Researcher: The target is a type II toxin-antitoxin system HigB family toxin from Cyanophyceae, possibly one domain of it: MHLISVGKLIKAAAQYPNTVEIVKNFAKKVENSNWRNLIDVQADYPSAEAVGRFTVFNIKGNRYRLILAIDYESQVASFKYFLNHADYSKDEWKNDPHY

The starting nanobody, numbered sequentially like the target, is: DVQLVESGGGVVQPGGSLRLSCVASGYTSSIVVLGWYRQAPGKEREKVAHIVFDGYIKYADSAKGRFTISRDESKNTVYLQMNSLRPEDTAAYYCRAVGLPPFTRYWGQGTLVTVSS

Predicted starting complex, target first:
Amino acid sequence: MHLISVGKLIKAAAQYPNTVEIVKNFAKKVENSNWRNLIDVQADYPSAEAVGRFTVFNIKGNRYRLILAIDYESQVASFKYFLNHADYSKDEWKNDPHY
Amino acid sequence: DVQLVESGGGVVQPGGSLRLSCVASGYTSSIVVLGWYRQAPGKEREKVAHIVFDGYIKYADSAKGRFTISRDESKNTVYLQMNSLRPEDTAAYYCRAVGLPPFTRYWGQGTLVTVSS
Repeated sequence: MHLISVGKLIKAAAQYPNTVEIVKNFAKKVENSNWRNLIDVQADYPSAEAVGRFTVFNIKGNRYRLILAIDYESQVASFKYFLNHADYSKDEWKNDPHY
Repeated sequence: DVQLVESGGGVVQPGGSLRLSCVASGYTSSIVVLGWYRQAPGKEREKVAHIVFDGYIKYADSAKGRFTISRDESKNTVYLQMNSLRPEDTAAYYCRAVGLPPFTRYWGQGTLVTVSS
């Protein structure tokens, strides 16, 4: 599955301590995966969930949320947000016009 | 609000080459994927190749080594260079775009490729 905006993901994660290697490994896992649906995603990331048109991943337990838009048919994922728990809970990311 | 127009189809002998073109117009800044599909008589439509707006390319196994997808951003055009054509490559070839989320699909009307002696 091809992940768009990997550079933006790394930059967003870098504003938090000790996140960059974890998101680089996450990006590699996405690139090496052929997820056909949310069930396949949850086999690799059991706490992943669909929220609106986005898929939300837990990073470092529940400290961070990584938010993707996934098109399973074209095998393309787009990075949207990397948020700490507090900012995720504000739900401001749901104002995205593609939510 | 995206329109796709294919051209370059025709009749060629086995071992020949063709270059297909697809011109995108309308709201083309919304396109994240451009690609080619084909449908042979009596078969399901299948992917041939696609290119993502960041330059990432994927080929179907049947296309690898013989077909090359490329893009001219200045002309909103995607190409499929088809070499070493075989009779089994005979099909209608369709340009397809995928937009930004929610990933709207856009199709061209197709161009016919016939490989026969």

Modeller: All structures and binding outcomes here are predictions, with no measurements behind them.

Researcher: Does F53->W, in the binder's CDR2, reduce affinity for the target?

Modeller: No, predicted affinity seems steady. Either aromatic side chain rests against target I4, and although binder H50 gains contact with target S74, there is no clear benefit. The starting design remains the parent.

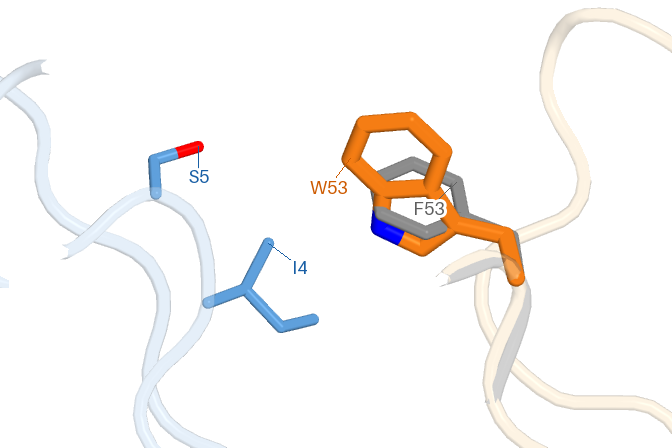
F53->W beside target I4 and S5, with the old side chain gray, the new one orange and target residues blue. In every panel, a dashed line is a polar contact in that particular model; the description keeps to bonds found in a majority of the models.

Researcher: Does D54->E/P102->D/F103->Y, spanning CDR2 and CDR3, enhance binding?

Modeller: No, predicted binding falls sharply, and the variant cannot be placed reliably. In the parent, D54 hydrogen-bonds to target H2, P102 meets target R53, and F103 covers target A69, I70 and D71. Any of the three mutations could be responsible, and none is kept.

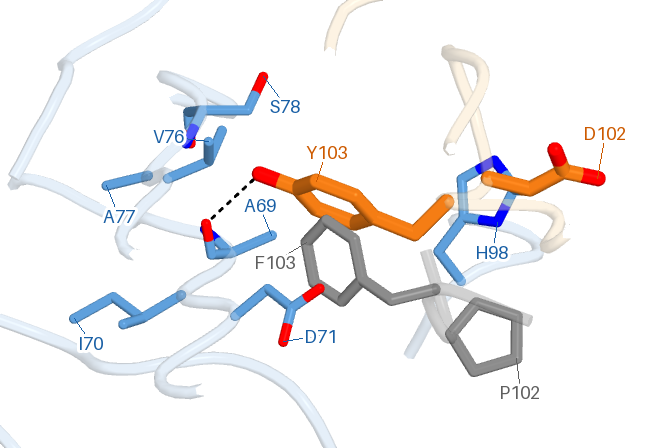
F103->Y and P102->D near target A69, I70, D71 and H98.

Researcher: True or false: V33->I/P102->R would cost the binder some binding.

Modeller: False; it is predicted to gain a great deal, and becomes the parent. In CDR1, valine only grazed target S74 and V76, whereas the larger isoleucine sits against V76. R102 still meets target R53, despite their like charges, and adds a hydrogen bond to the target's P97 backbone. Either mutation, or both, may supply the gain.

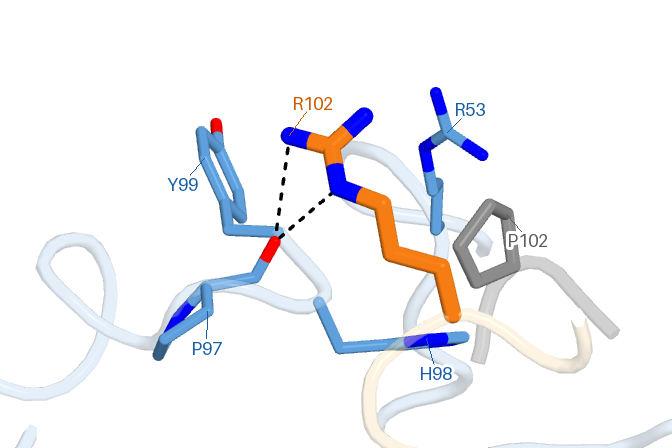
P102->R with target R53, P97, H98 and Y99.

Researcher: Does Y56->L/R105->H reduce affinity?

Modeller: Yes, predicted affinity drops steeply, with no dependable binding arrangement. The parent's Y56, in CDR2, lies against target H2, and its R105, in CDR3, forms salt bridges with target D71 and E73. A shorter, mostly neutral histidine probably serves those acids poorly, though leucine may share the blame.

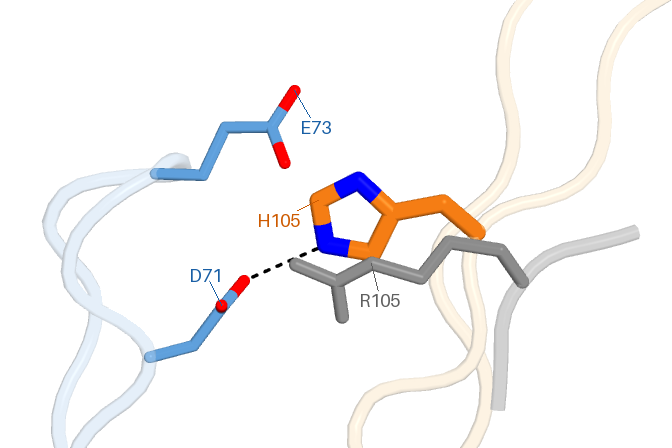
R105->H near target D71 and E73.

Researcher: Does L100->Q, in CDR3, enhance binding?

Modeller: Yes, modelled binding improves, and this becomes the parent. Leucine had no stable partner; glutamine brushes target S78, and binder V52 regains a contact with target I4. A polar side chain may suit this fringe position, though so light a touch explains little.

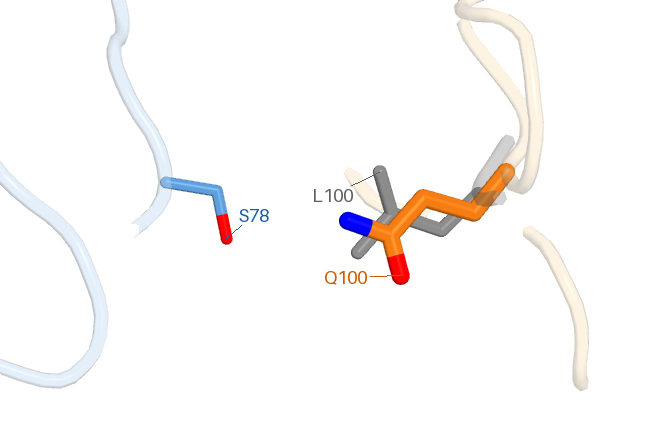
L100->Q beside target S78.

Researcher: True or false: F53->S/F103->Y would weaken binding.

Modeller: True, the predicted loss is large, and no trustworthy complex emerges. Serine gives up the ring that covered target I4, while tyrosine adds a hydroxyl where F103 fitted against target A69, I70, D71 and H98. Both variants carrying Y103 fare badly, but neither isolates it.

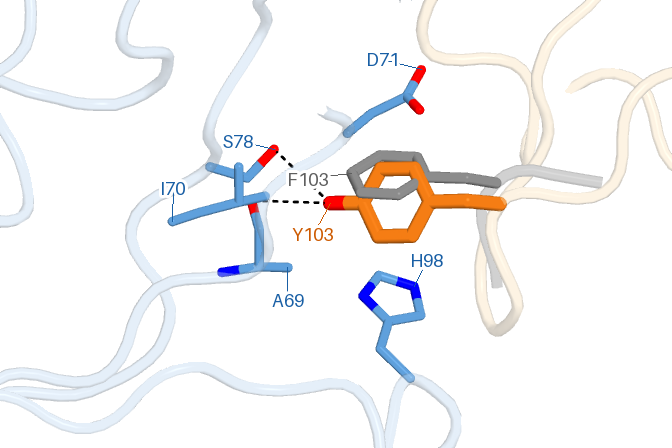
F103->Y near target A69, I70, D71 and H98.

Researcher: Does I33->H/Y56->S lower affinity?

Modeller: Yes, computed affinity falls a long way, and the binder's placement becomes uncertain. Both mutations substitute polar groups for side chains that covered the target, I33 at V76 and Y56 at H2, so lost packing is a plausible cause.

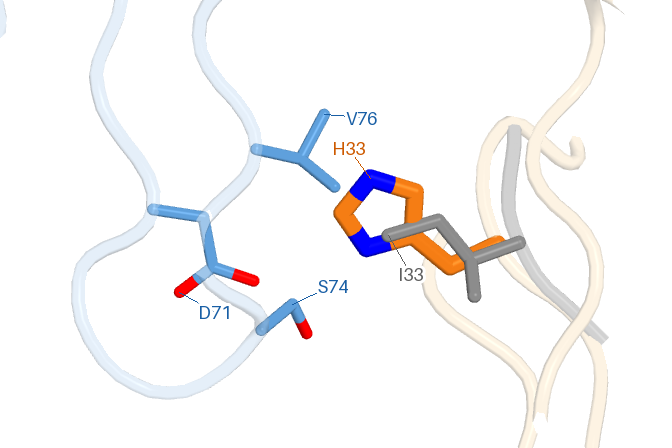
I33->H overlaid on the parent's pose, near target D71, S74 and V76.

Researcher: Does V32->L/R102->P/R105->K strengthen binding?

Modeller: No, predicted binding is much weaker. L32, in CDR1, skims target I4, where valine had no regular partner. Proline keeps contact with target R53 but loses the hydrogen bond to target P97, and lysine pairs with target D71 but not E73. Those lost polar links are the likely cost.

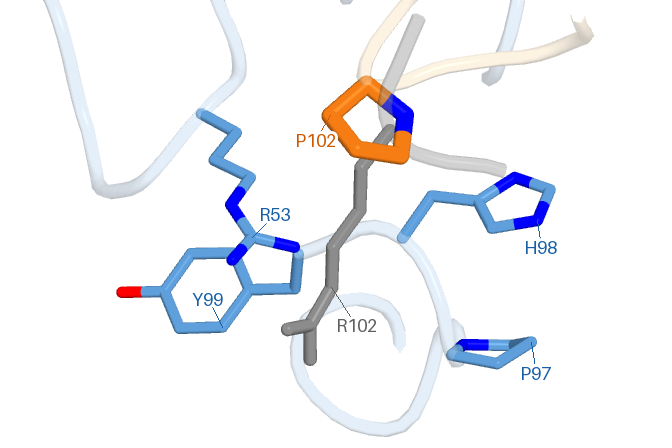
R102->P with target R53, P97, H98 and Y99.

Researcher: True or false: F53->I/G99->P would cost some binding.

Modeller: True, much is lost in the prediction. Isoleucine fails to hold target I4 as phenylalanine did. Binder position 99 has no steady partner either way, but CDR3 contacts rearrange, with binder P101 leaving target P97 and H98 for S78. Proline may be reshaping the loop, though the two effects cannot be separated.

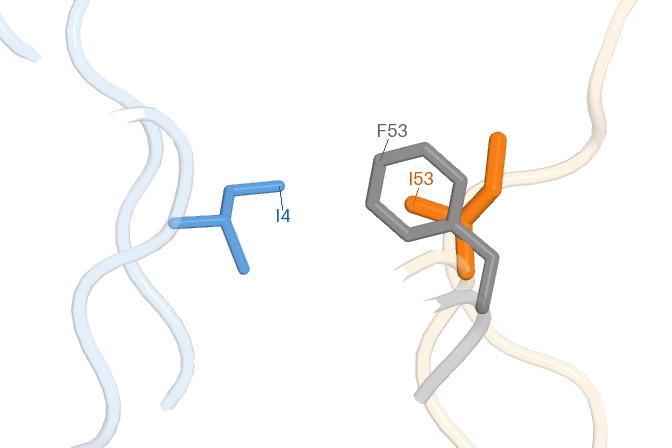
F53->I beside target I4.

Researcher: Does H50->G/Q100->L/P101->V reduce affinity?

Modeller: Yes, affinity is predicted to decrease. Glycine removes CDR2's contact with target S74, and leucine, which only skims target S78 and H98, undoes an earlier gain. V101 still meets target P97, but loses proline's packing and backbone hydrogen bond with target H98.

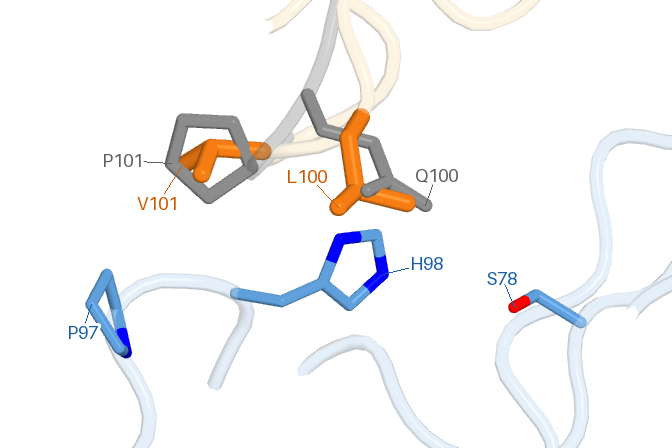
P101->V and Q100->L near target S78, P97 and H98.

Researcher: Does R102->Y enhance binding?

Modeller: No, it greatly reduces predicted binding. Tyrosine still lies against target R53 and removes the like-charge pairing, but the hydrogen bond to the target's P97 backbone disappears. That suggests arginine's reach and hydrogen bonding outweigh any repulsion.

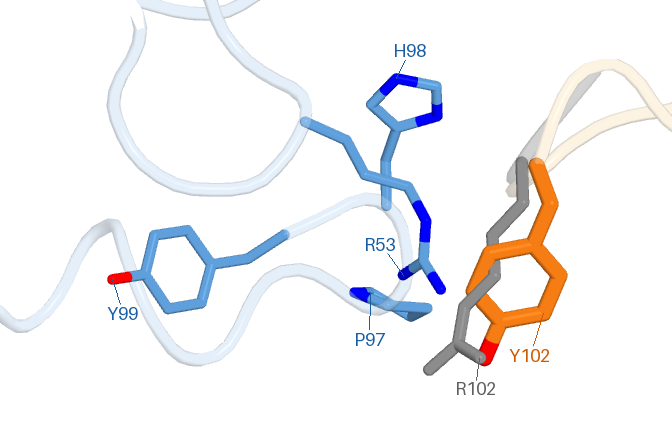
R102->Y with target R53, P97, H98 and Y99.

Researcher: True or false: Y56->L alone would weaken binding.

Modeller: True, and the modelled loss is large. Leucine still meets target H2, and binder F103 loses contact with target I70, which hardly accounts for such a drop. Perhaps tyrosine's flat ring fits the histidine better.

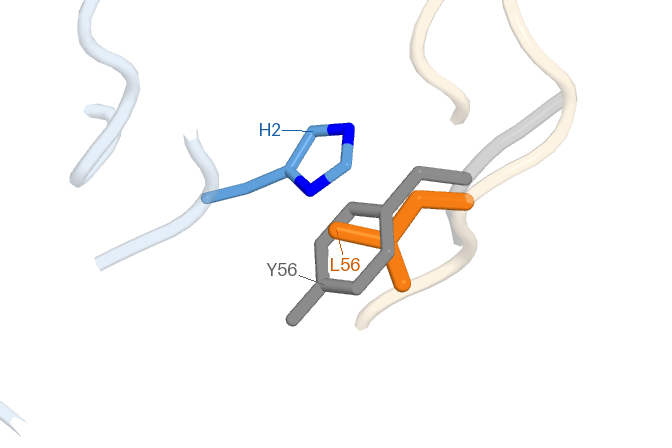
Y56->L beside target H2.

Researcher: Does I33->V/Q100->L/R105->K lower affinity?

Modeller: Yes, predicted affinity declines. Valine scarcely reaches target V76, leucine loses the light touch on target S78, and lysine again pairs with target D71 but not E73. Arginine's broad charged tip seems better suited to spanning both acids, though all three mutations may contribute.

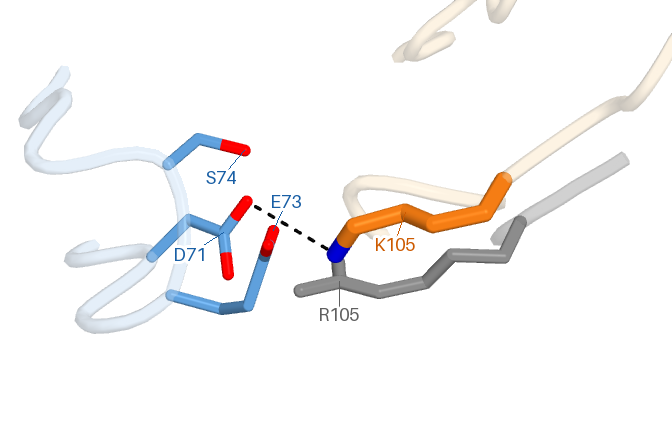
R105->K near target D71, E73 and S74.

Researcher: Does Y56->R improve binding?

Modeller: No, computed binding is far weaker. Arginine keeps contact with target H2, and adds a hydrogen bond to the target's L3 backbone and a salt bridge with target E31. However, binder D54 loses its hydrogen bond to H2, while binder H50 and P101 lose packing on target S74 and H98, respectively. The new bonds apparently cannot replace the fit that tyrosine provides.

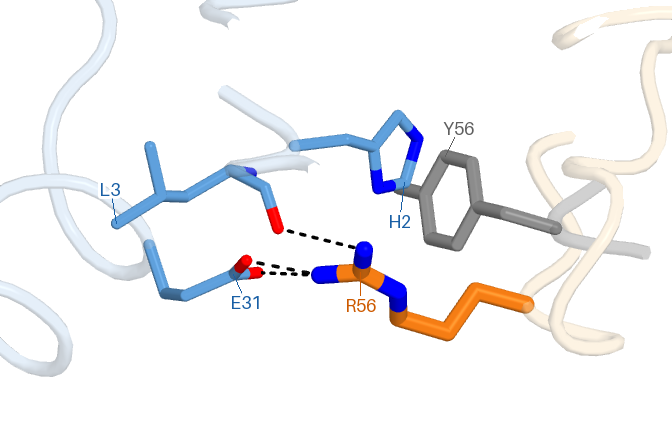
Y56->R with target H2, L3 and E31.

Researcher: True or false: Q100->K/R102->D/F103->T would cost some binding.

Modeller: True, predicted binding suffers badly, with no reliable placement. Lysine replaces the glutamine near target S78, aspartate cannot donate arginine's hydrogen bond to target P97, and threonine lacks the ring that covered target A69 to D71. An acid offered to target R53 evidently does not rescue this combination.

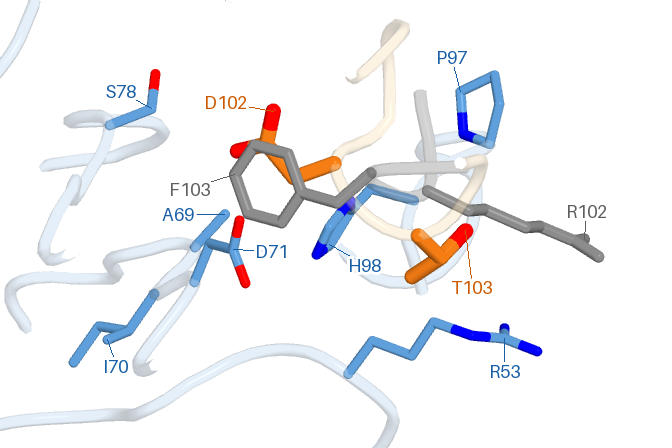
R102->D and F103->T overlaid on the parent's pose, near target R53, A69, D71 and P97.

Researcher: Does I33->L/D54->Y/R102->T reduce affinity?

Modeller: Yes, modelled affinity drops heavily, and the binder shifts. L33 moves from target V76 to E73 and S74. Y54 meets target H2 and V76 without aspartate's hydrogen bond, and T102 trades target R53 and P97 for H98. Binder V52 also leaves target H2 and I4, so the disruption looks widespread.

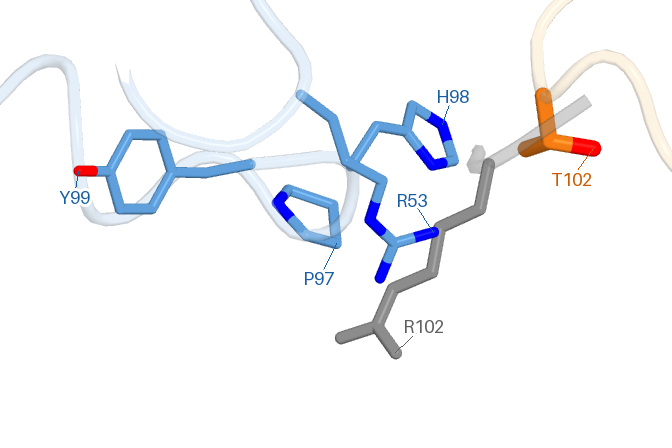
R102->T with target R53, P97, H98 and Y99.

Researcher: Does V32->L/G99->T/T104->P enhance binding?

Modeller: Yes, predicted binding improves, and this becomes the parent. Leucine reaches target I4, adding hydrophobic contact that valine lacked. Binder positions 99 and 104 have no steady partners before or after; they might help shape CDR3, but no single mutation can take the credit.

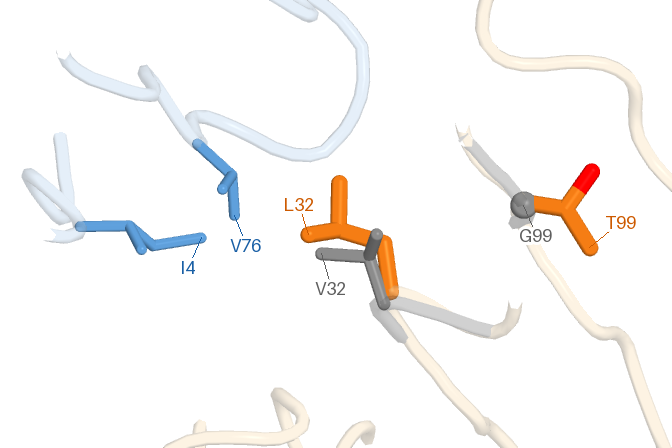
V32->L and G99->T near target I4 and V76.

Researcher: Which design is best overall?

Modeller: That one, carrying V32->L/V33->I/G99->T/L100->Q/P102->R/T104->P. It is predicted to bind far better than the starting design, with a confidently modelled interface: DVQLVESGGGVVQPGGSLRLSCVASGYTSSILILGWYRQAPGKEREKVAHIVFDGYIKYADSAKGRFTISRDESKNTVYLQMNSLRPEDTAAYYCRAVTQPRFPRYWGQGTLVTVSS

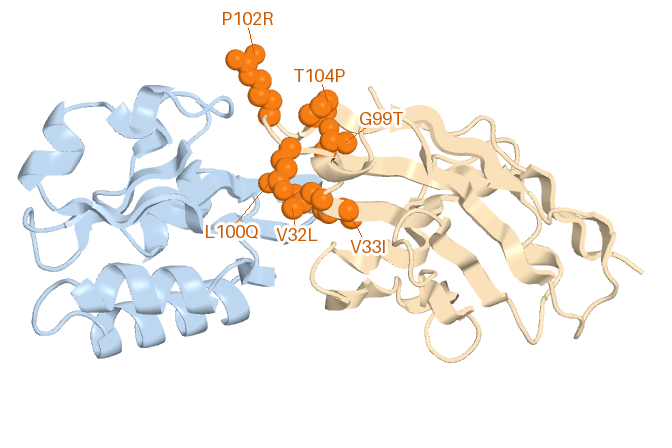
The final complex, with the target pale blue, the binder pale orange and side chains differing from the start as orange spheres.

Researcher: What does this target want from a binder?

Modeller: The predictions favor hydrophobic cover for its strand residues: binder L32, V52 and an aromatic residue at 53 on target I4, and binder I33 on target V76. Beside target H2, they favor binder Y56 and the hydrogen-bonding D54. Target D71 and E73 suit arginine at binder 105, with binder R96 and framework Y37 also engaging E73, and binder H50 resting on neighboring S74.

In CDR3, they favor polar Q100, P101 against target P97 and H98, F103 over target A69 to D71, and R102 reaching the target's P97 backbone despite the nearby positive charge.

The clearest mutations to avoid are Y56->L, Y56->R and R102->Y, each predicted to be very costly alone. Replacing binder I33, D54, F103 or R105, or removing the ring at 53, also looks risky, although that evidence comes only from combined mutations.